A phenylalanine stands at the end of a strand in the target, a DUF11 domain-containing protein from Corallococcus, of which the sequence shown may be a single domain. It borders a surface of strands rich in threonine and valine, fringed by acidic loops. The binder was a helical minibinder of 65 residues. All structures and binding outcomes here were computed, and none was measured.

Target sequence: MLSPWADGNGIGDACEVSGTVDVALTVTASPSPALVGTPVVYTFGLSQAGSRAEPEVVLTADLPEEAEYVSVTSSQGQCAHFEETLVCTLGAMAPSASASVGVTLRPRVPGSFSYEARVTTSLLETSESNNEAPAEVEALCESDAQLCARLMKTCGAVSATDNCGVARSVASCGTCSTGQSCNSSNVCE

Starting binder: QQKNDDDEEEFFSILSKLASKGNWRALEKILKRLAKKAKKKKKKRTKLSEILKFLAYLIRQKKKN

Modelled complex:
């Protein structure tokens, strides 16, 4: 049976059916925004919208120098990284199949920056506009409350270095309940 | 770093598997990006960058044939 050239329908007969490949890529980040020095997981979602199986799906990502690479997980296949380049070979993706890759990074500096991931298929795709995903990174220095919480200080004035390496003077990490006093370690007792 | 050395071996093992499977599209793109990064980083990485660009060129020539 033959079909027209329309969107992925170049089909000949059952034994030699040709079709389309269209692997789309999306990304979400959690948490976002993130604190410098804490892990952020970027979940890349892959979906195969084509009409034929793609035998070898590859995800690559240009990891940002502004963040430390921590780890990667994938729903299928295997991943490795080298020189801030992540590669994941996901193997085959049938029509309507999905796959996921979770990349854990730890931001080194505050600010806004981004990195890109791309899907490459061994067969030609009908559209490449959806096979790239920019991943946005928003990293913050901690607030006074977050600094107090990280240091386990619940009262009084605290001078300490924050998660960005900035010397901070917090006027008060809180007040103690009736019957307690703030000790020299800034904890109620 | 030792962790990077282990990751490096697995990374190039993946590239080798891509080549054995004939996925030249993925391999070419990966090599081009590595060459670009190596050139951008340091002068002592220039030789690596040129090798990676040459490999990508050879792969593209194979695709034309």
């Amino acid at each position: 049976m033959l079909s027209p050239w329309a969107d992925g329908n170049g089909i000949g007969d059952a034994c030699e059916v040709s079709g389309t490949v269209d692997v789309a890529l999306t990304v979400t980040a959690s948490p976002s925004p993130a604190l410098v020095g804490t892990p952020v997981v970027y979940t890349f979602g892959l979906s195969q919208a084509g009409s034929r199986a793609e035998p070898e799906v590859v995800l690559t990502a240009d990891l940002p120098e502004e963040a430390e690479y921590v780890s990667v997980t994938s729903s299928q296949g295997q991943c490795a990284h080298f020189e801030e380049t992540l590669v994941c070979t996901l193997g085959a993706m049938a029509p309507s199949a999905s796959a996921s890759v979770g990349v854990t990074l730890r931001p080194r500096v505050p600010g806004s920056f981004s990195y890109e991931a791309r899907v490459t298929t061994s067969l030609l795709e009908t559209s490449e506009s959806n096979n790239e995903a920019p991943a946005e990174v928003e990293a913050l220095c901690e607030s006074d409350a977050q600094l107090c919480a990280r240091l386990m200080k619940t009262c009084g004035a605290v001078s300490a270095t924050d998660n960005c390496g900035v010397a901070r003077s917090v006027a008060s990490c809180g007040t103690c309940s009736t019957g307690q006093s703030c000790n020299s370690s800034n904890v109620c007792e | 770093q030792q962790k990077n050395d282990d990751d490096e071996e697995e990374f190039f093992s993946i590239l080798s598997k891509l080549a054995s499977k004939g996925n030249w599209r993925a391999l070419e793109k990966i090599l081009k990006r590595l060459a670009k990064k190596a050139k951008k980083k340091k002068k002592k990485r220039t030789k690596l960058s040129e090798i990676l660009k040459f490999l990508a060129y050879l792969i593209r020539q194979k695709k034309k044939n």

Binder helix 1 lay along target residues Q78 to F82, while helix 2 crossed V58, T60 and D62. Each mutant was built on the running best and compared with it. Below, mutations always belong to the binder, and other residues numbered 56 or higher belong to the target.

## Mutant 1

With E10Y, F12L, K21S and K29R, the binder was predicted to bind about as before. Y10 kept the contact with target A80, L12 let go of F82, and S21 lost the salt bridge to E56. R29 lay against the similarly charged R118. Binder L48 picked up F82, perhaps offsetting a loss. The starting design remained the running best.

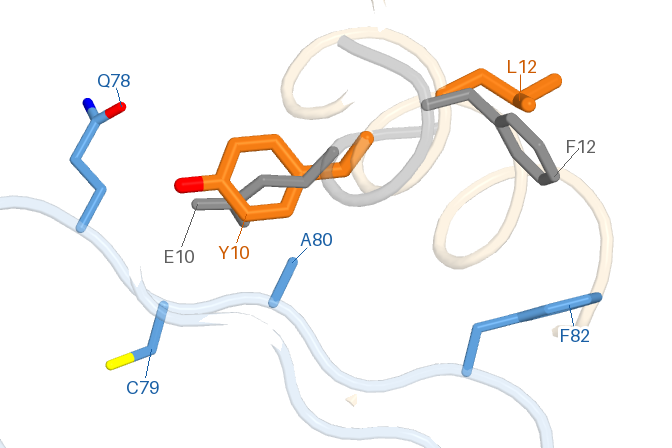
E10Y and F12L near target Q78, C79, A80 and F82, with old side chains gray, new ones orange and target residues blue. Each close-up shows one of several predicted models, with close polar atoms joined by dashes; the text goes by what most predictions agree on, which may be fewer bonds.

## Mutant 2

If F11N were made, binding would probably be severely compromised. Binder F11 had rested against target A80, H81, F82, T85 and V87, whereas the mutant could not be placed reliably on the target. A small polar amide presumably could not replace the ring on this largely nonpolar patch. The mutation was dropped.

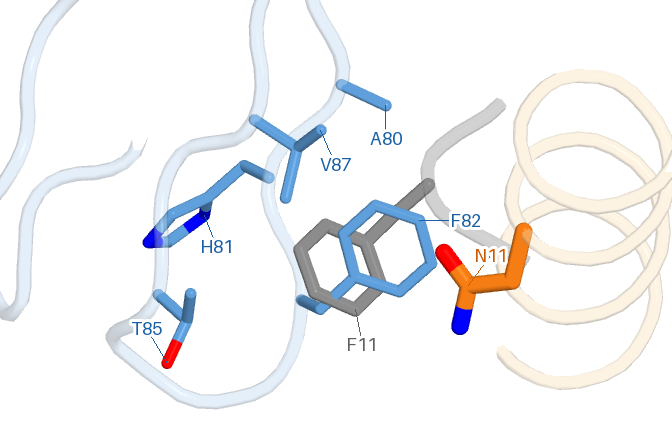
F11N beside target A80, H81, F82, T85 and V87.

## Mutant 3

Binding was evaluated for D7N, F11V, K17R and R45W, which together were predicted to hurt it. V11 reached only F82 of the former patch, and N7 lost the hydrogen bond to H81. R17 gained a salt bridge to E56, while W45 traded its salt bridge with E83 for contact with F82 and E83. Valine was plausibly too short, although it was not tested alone. The set was discarded.

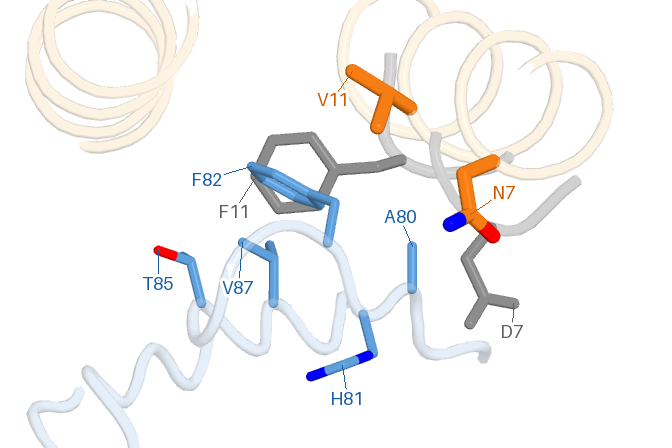
F11V and D7N beside target A80, H81, F82, T85 and V87.

## Mutant 4

With E10V, K17W, R25N and L34A, the binder was expected to bind less avidly. Binder R25 had hydrogen-bonded to target T121 and L123 and paired with E128, and the shorter N25 held none of these. V10 still met A80, W17 met T89 and A34 met F82, but binder F11 slipped off H81 and T85. The blame could not be apportioned, and the starting design stayed.

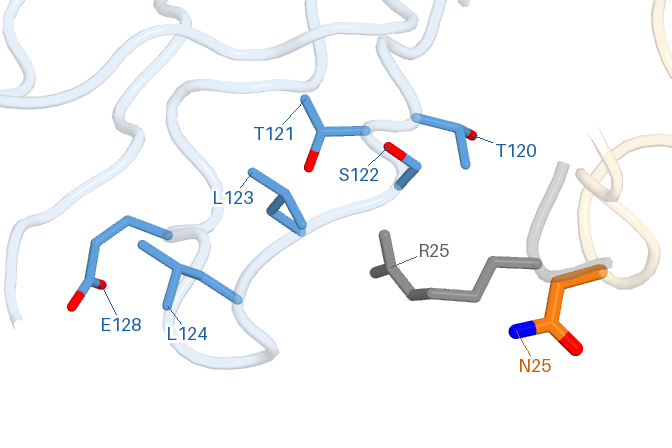
R25N near target T120 to L124 and E128.

## Mutant 5

Engagement likely intensified in the variant carrying D7E, E8M, K17E and A56K. Where K17 had only grazed target Q78, E17 hydrogen-bonded to Q78 and T89, despite the nearby negative charge of target E56. M8 offered F82 a greasier partner than glutamate, and binder K47 and I51 joined it there. E7 lost the hydrogen bond to H81, and binder K56 made no lasting contact. The gain belonged to the set as a whole, which became the running best.

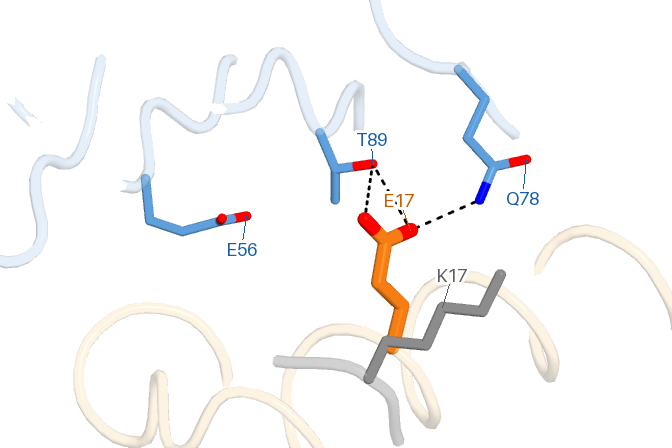
K17E near target E56, Q78 and T89.

## Mutant 6

If E7D were made, restoring the original aspartate, binding would probably be untouched. Both acids merely brushed target H81, so their length seemed to matter little. Binder R45 regained a salt bridge to E83 without evident benefit. E7 was retained.

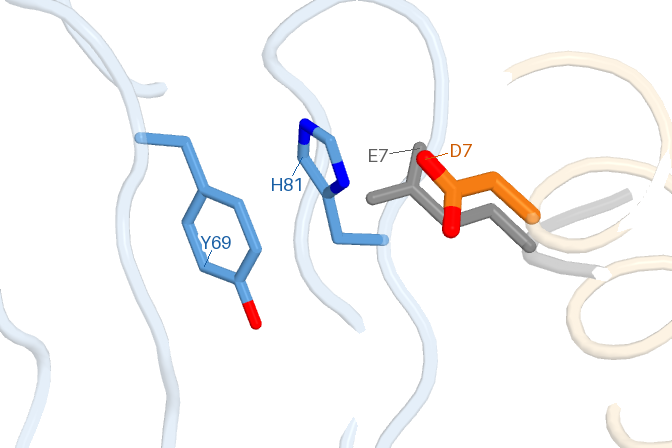
E7D near target Y69 and H81.

## Mutant 7

E7Q, M8W and L18H together hurt predicted binding badly. Q7 gained a hydrogen bond to H81, W8 stayed on F82, and H18 touched E56 and V58 as well as T89. However, binder I14 lost V87 and E17 lost T89. A polar ring at position 18, or the bulk at position 8, may have unseated helix 1. None was kept.

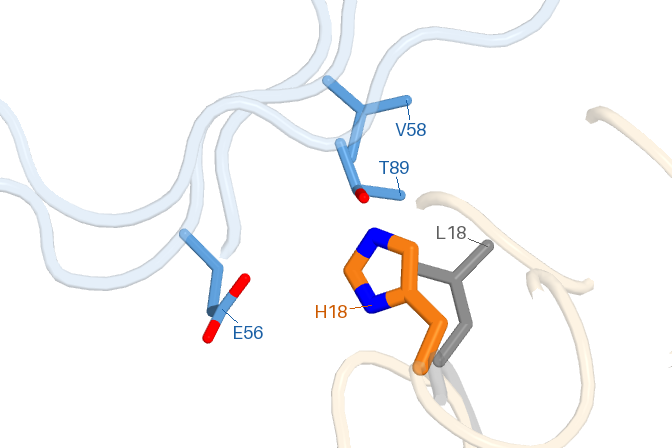
L18H near target E56, V58 and T89.

## Mutant 8

With M8L, N23S, K47P and L48F, the binder was expected to bind much as before. L8, P47 and F48 all preserved contact with target F82, and F48 added E83, while S23 drew back from E56. The surroundings of F82 apparently accepted several nonpolar shapes. The running best was unchanged.

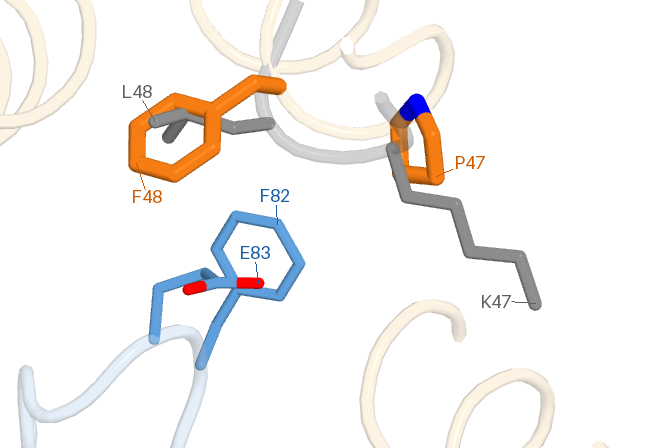
L48F and K47P beside target F82 and E83.

## Mutant 9

Engagement likely remained steady with E7H, E17N, N23R and R33H. H7 hydrogen-bonded to H81 and R23 formed a salt bridge with E56. In exchange, N17 gave up Q78 and T89, and H33 lost the salt bridge to D62. Either gains and losses cancelled or these polar contacts counted for little. The set was not adopted.

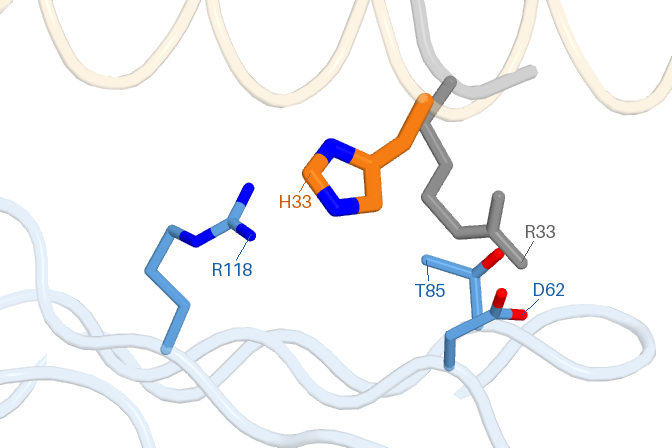
R33H near target D62, T85 and R118.

## Mutant 10

If E17N, L18R, R33F and L48S were made, binding would probably be gravely compromised. No dependable bound arrangement emerged, so new contacts could not be read. The mutations put a charge where leucine had met T89, removed a partner of D62 and took a nonpolar group from F82. Mutant 9 had tolerated both E17N and the loss of R33, which cast more suspicion on L18R, L48S or the phenylalanine itself. All were dropped.

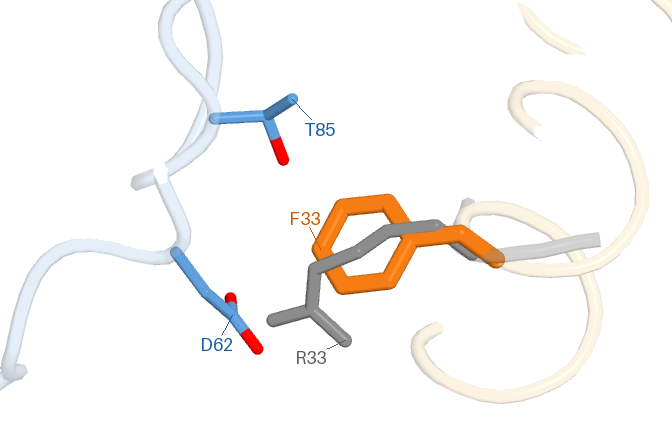
R33F near target D62 and T85, with the mutant laid onto the earlier design's pose.

## Mutant 11

I14V, R25E and K41F neither helped nor hurt predicted binding. V14 kept Q78, A80 and V87 but fell short of C79 and T89, and F41 only skimmed E65. E25 abandoned the contacts with T120, T121 and E128, so the loss of arginine alone was a doubtful explanation for mutant 4. New salt bridges from binder K37 to E84 and R45 to E83 may have compensated. The running best stood.

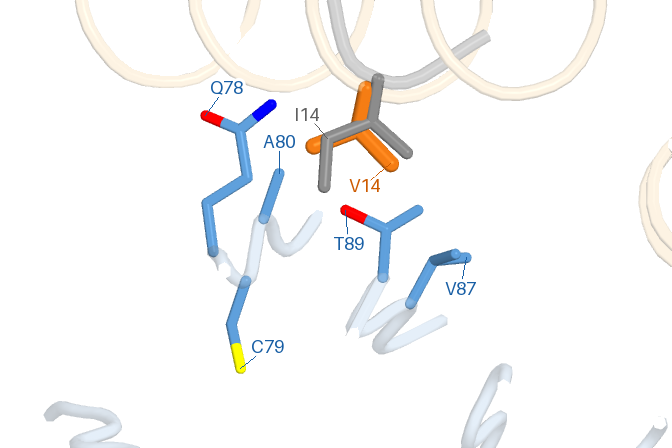
I14V beside target Q78, C79, A80, V87 and T89.

## Mutant 12

With E10D, I30V, K41Y and L48F, the binder was predicted to bind less avidly. D10 stayed marginal at A80, V30 still touched V87, and Y41 gained a hydrogen bond to E65. F48 left F82, unlike in mutant 8, and binder K37 lost its hydrogen bond to the E84 backbone. The smaller valine may have fitted less snugly, but the contacts identified no clear cause. The set was rejected.

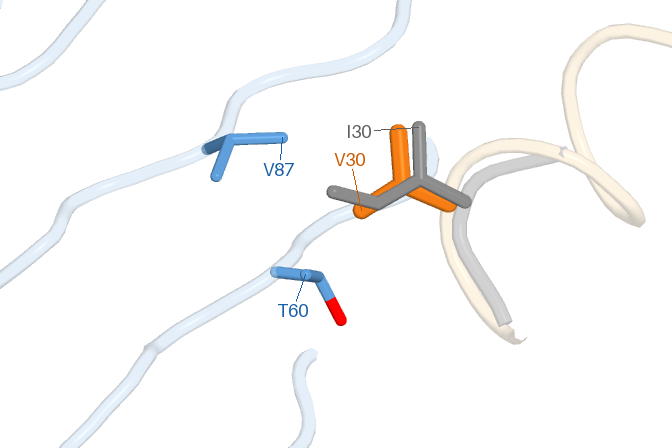
I30V near target T60 and V87.

## Mutant 13

The I14M variant's engagement likely held steady. Methionine covered the same target residues as isoleucine, namely Q78, C79, A80, V87 and T89, although binder E17 lost hold of T89. Together with mutant 11, this suggested that position 14 accepted a range of aliphatic shapes. I14 was retained.

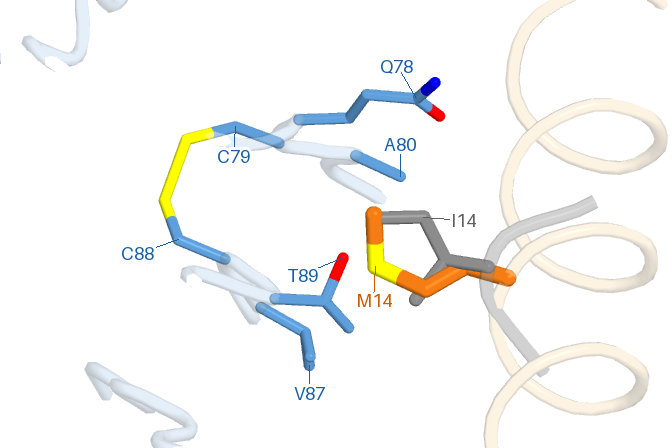
I14M beside target Q78, C79, A80, V87, C88 and T89.

## Mutant 14

If M8I, F11N, S13Q and K37T were made, binding would probably suffer greatly. N11 hydrogen-bonded to the H81 backbone and touched F82, but lost A80 and V87. I8 left F82, and Q13, like the serine before it, had no lasting partner. T37 surrendered the lysine's salt bridge to D62 and its hydrogen bonds to E83, E84 and T85. F11N had been very damaging alone, so the separate cost of K37T remained unknown. Nothing was carried forward.

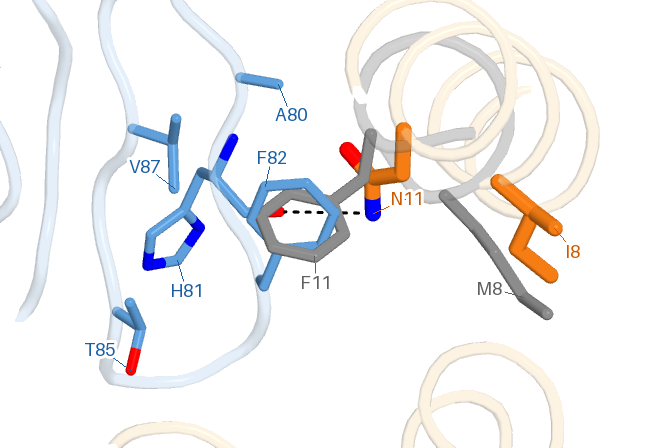
F11N and M8I beside target A80, H81, F82, T85 and V87.

## Mutant 15

Binding was evaluated for M8Q, E17Q, K21R and L34Q, which were predicted to hurt it. Q8 still met F82, Q17 kept Q78 but lost T89, and R21 preserved the salt bridge to E56. Q34 replaced nonpolar contact with T85 by a hydrogen bond. Exchanging greasy side chains for amides at positions 8 and 34 may have cost more than that bond returned. The running best stayed.

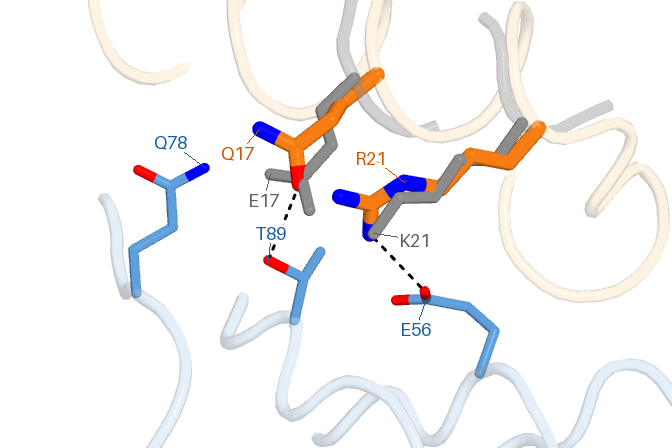
E17Q and K21R near target E56, Q78 and T89.

## Mutant 16

With N4E, F11M and K29D, the binder was expected to bind more avidly. K29 had scarcely reached T120, whereas D29 hydrogen-bonded to T60 and formed a salt bridge with R118, complementing a charge that the arginine of mutant 1 had opposed. Flexible M11 kept A80, F82 and V87 and added H81. The previously uninvolved position 4 now met F82, though near the like charge of E83. No mutation could be credited alone, and together they formed the new running best.

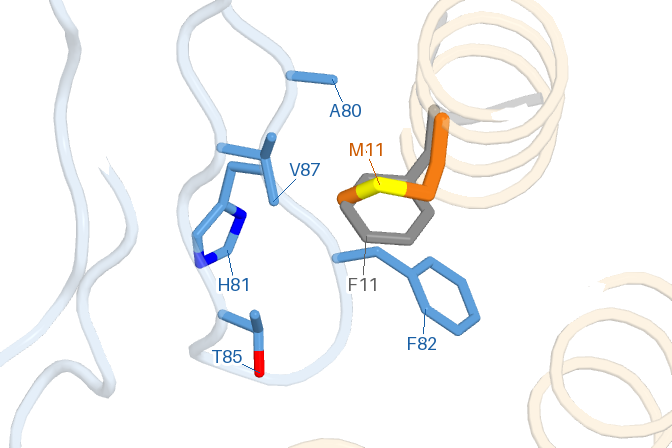
F11M beside target A80, H81, F82, T85 and V87.

## Mutant 17

Engagement likely faded sharply with E7K, M8W, M11W and E17S. K7 lost the hydrogen bond to H81, W8 left F82, and S17 lost T89. W11 kept all of the methionine's partners and added T85, so a broader footprint did not ensure a better design. The tryptophans may have been too bulky, and M8W had also featured in the steep decline of mutant 7. The set was discarded.

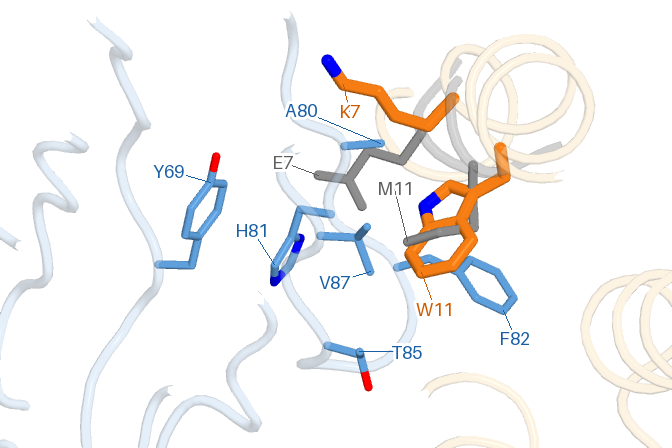
M11W and E7K near target Y69, A80, H81, F82, T85 and V87.

## Mutant 18

If L18I were made, binding would probably be improved. Leucine had touched target E56 and T89, whereas isoleucine settled against V58. Binder N23 and A26 gained contacts with T120, although E7 and E17 lost hydrogen bonds and M11 lost F82. The branched side chain presumably found a better nonpolar fit on valine, seating the neighbouring turn more closely. This mutation was kept.

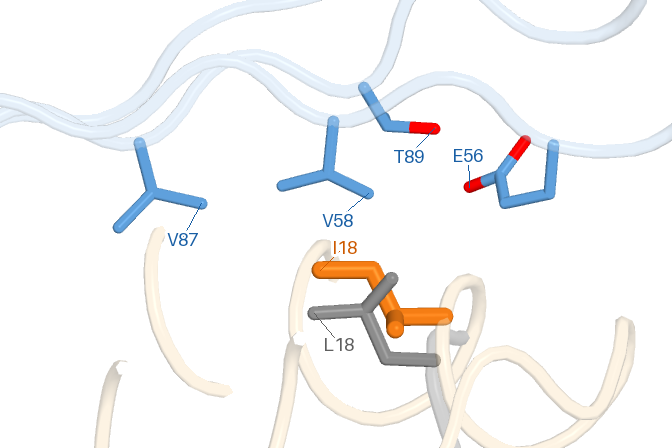
L18I near target E56, V58, V87 and T89.

## What the target wants

Mutant 18 was the best design overall. It carried N4E, D7E, E8M, F11M, K17E, L18I, K29D and A56K, had a confidently modelled interface, and was predicted to bind far better than the starting design.

Final binder: QQKEDDEMEEMFSILSEIASKGNWRALEDILKRLAKKAKKKKKKRTKLSEILKFLKYLIRQKKKN

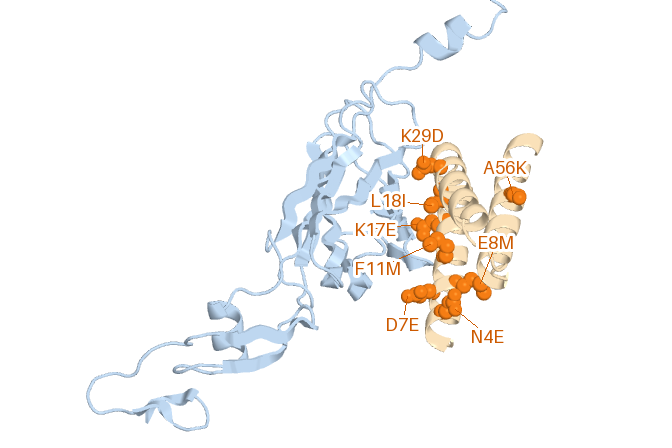
The final complex, with the target pale blue, the binder pale orange and side chains that differ from the start as orange spheres.

The predictions favored a nonpolar stripe along binder helix 1. Position 11 suited methionine or phenylalanine against target A80, H81 and V87. Position 14 accepted isoleucine, methionine or valine, and position 18 preferred isoleucine against V58. The best design also kept I30 against V87 and L34 against T85, and gathered M8, L48 and I51 around F82.

Around this core, the favored design matched the target's charges, with binder D29 facing R118, R33 and K37 facing D62, and R25 facing E128. Those at positions 25 and 33 could be lost without predicted harm when other mutations accompanied them.

The clearest thing to avoid was asparagine at position 11. On the weaker evidence of combined mutations, the predictions also disfavored valine or tryptophan there, tryptophan at position 8, histidine or arginine at position 18, and alanine or glutamine at position 34.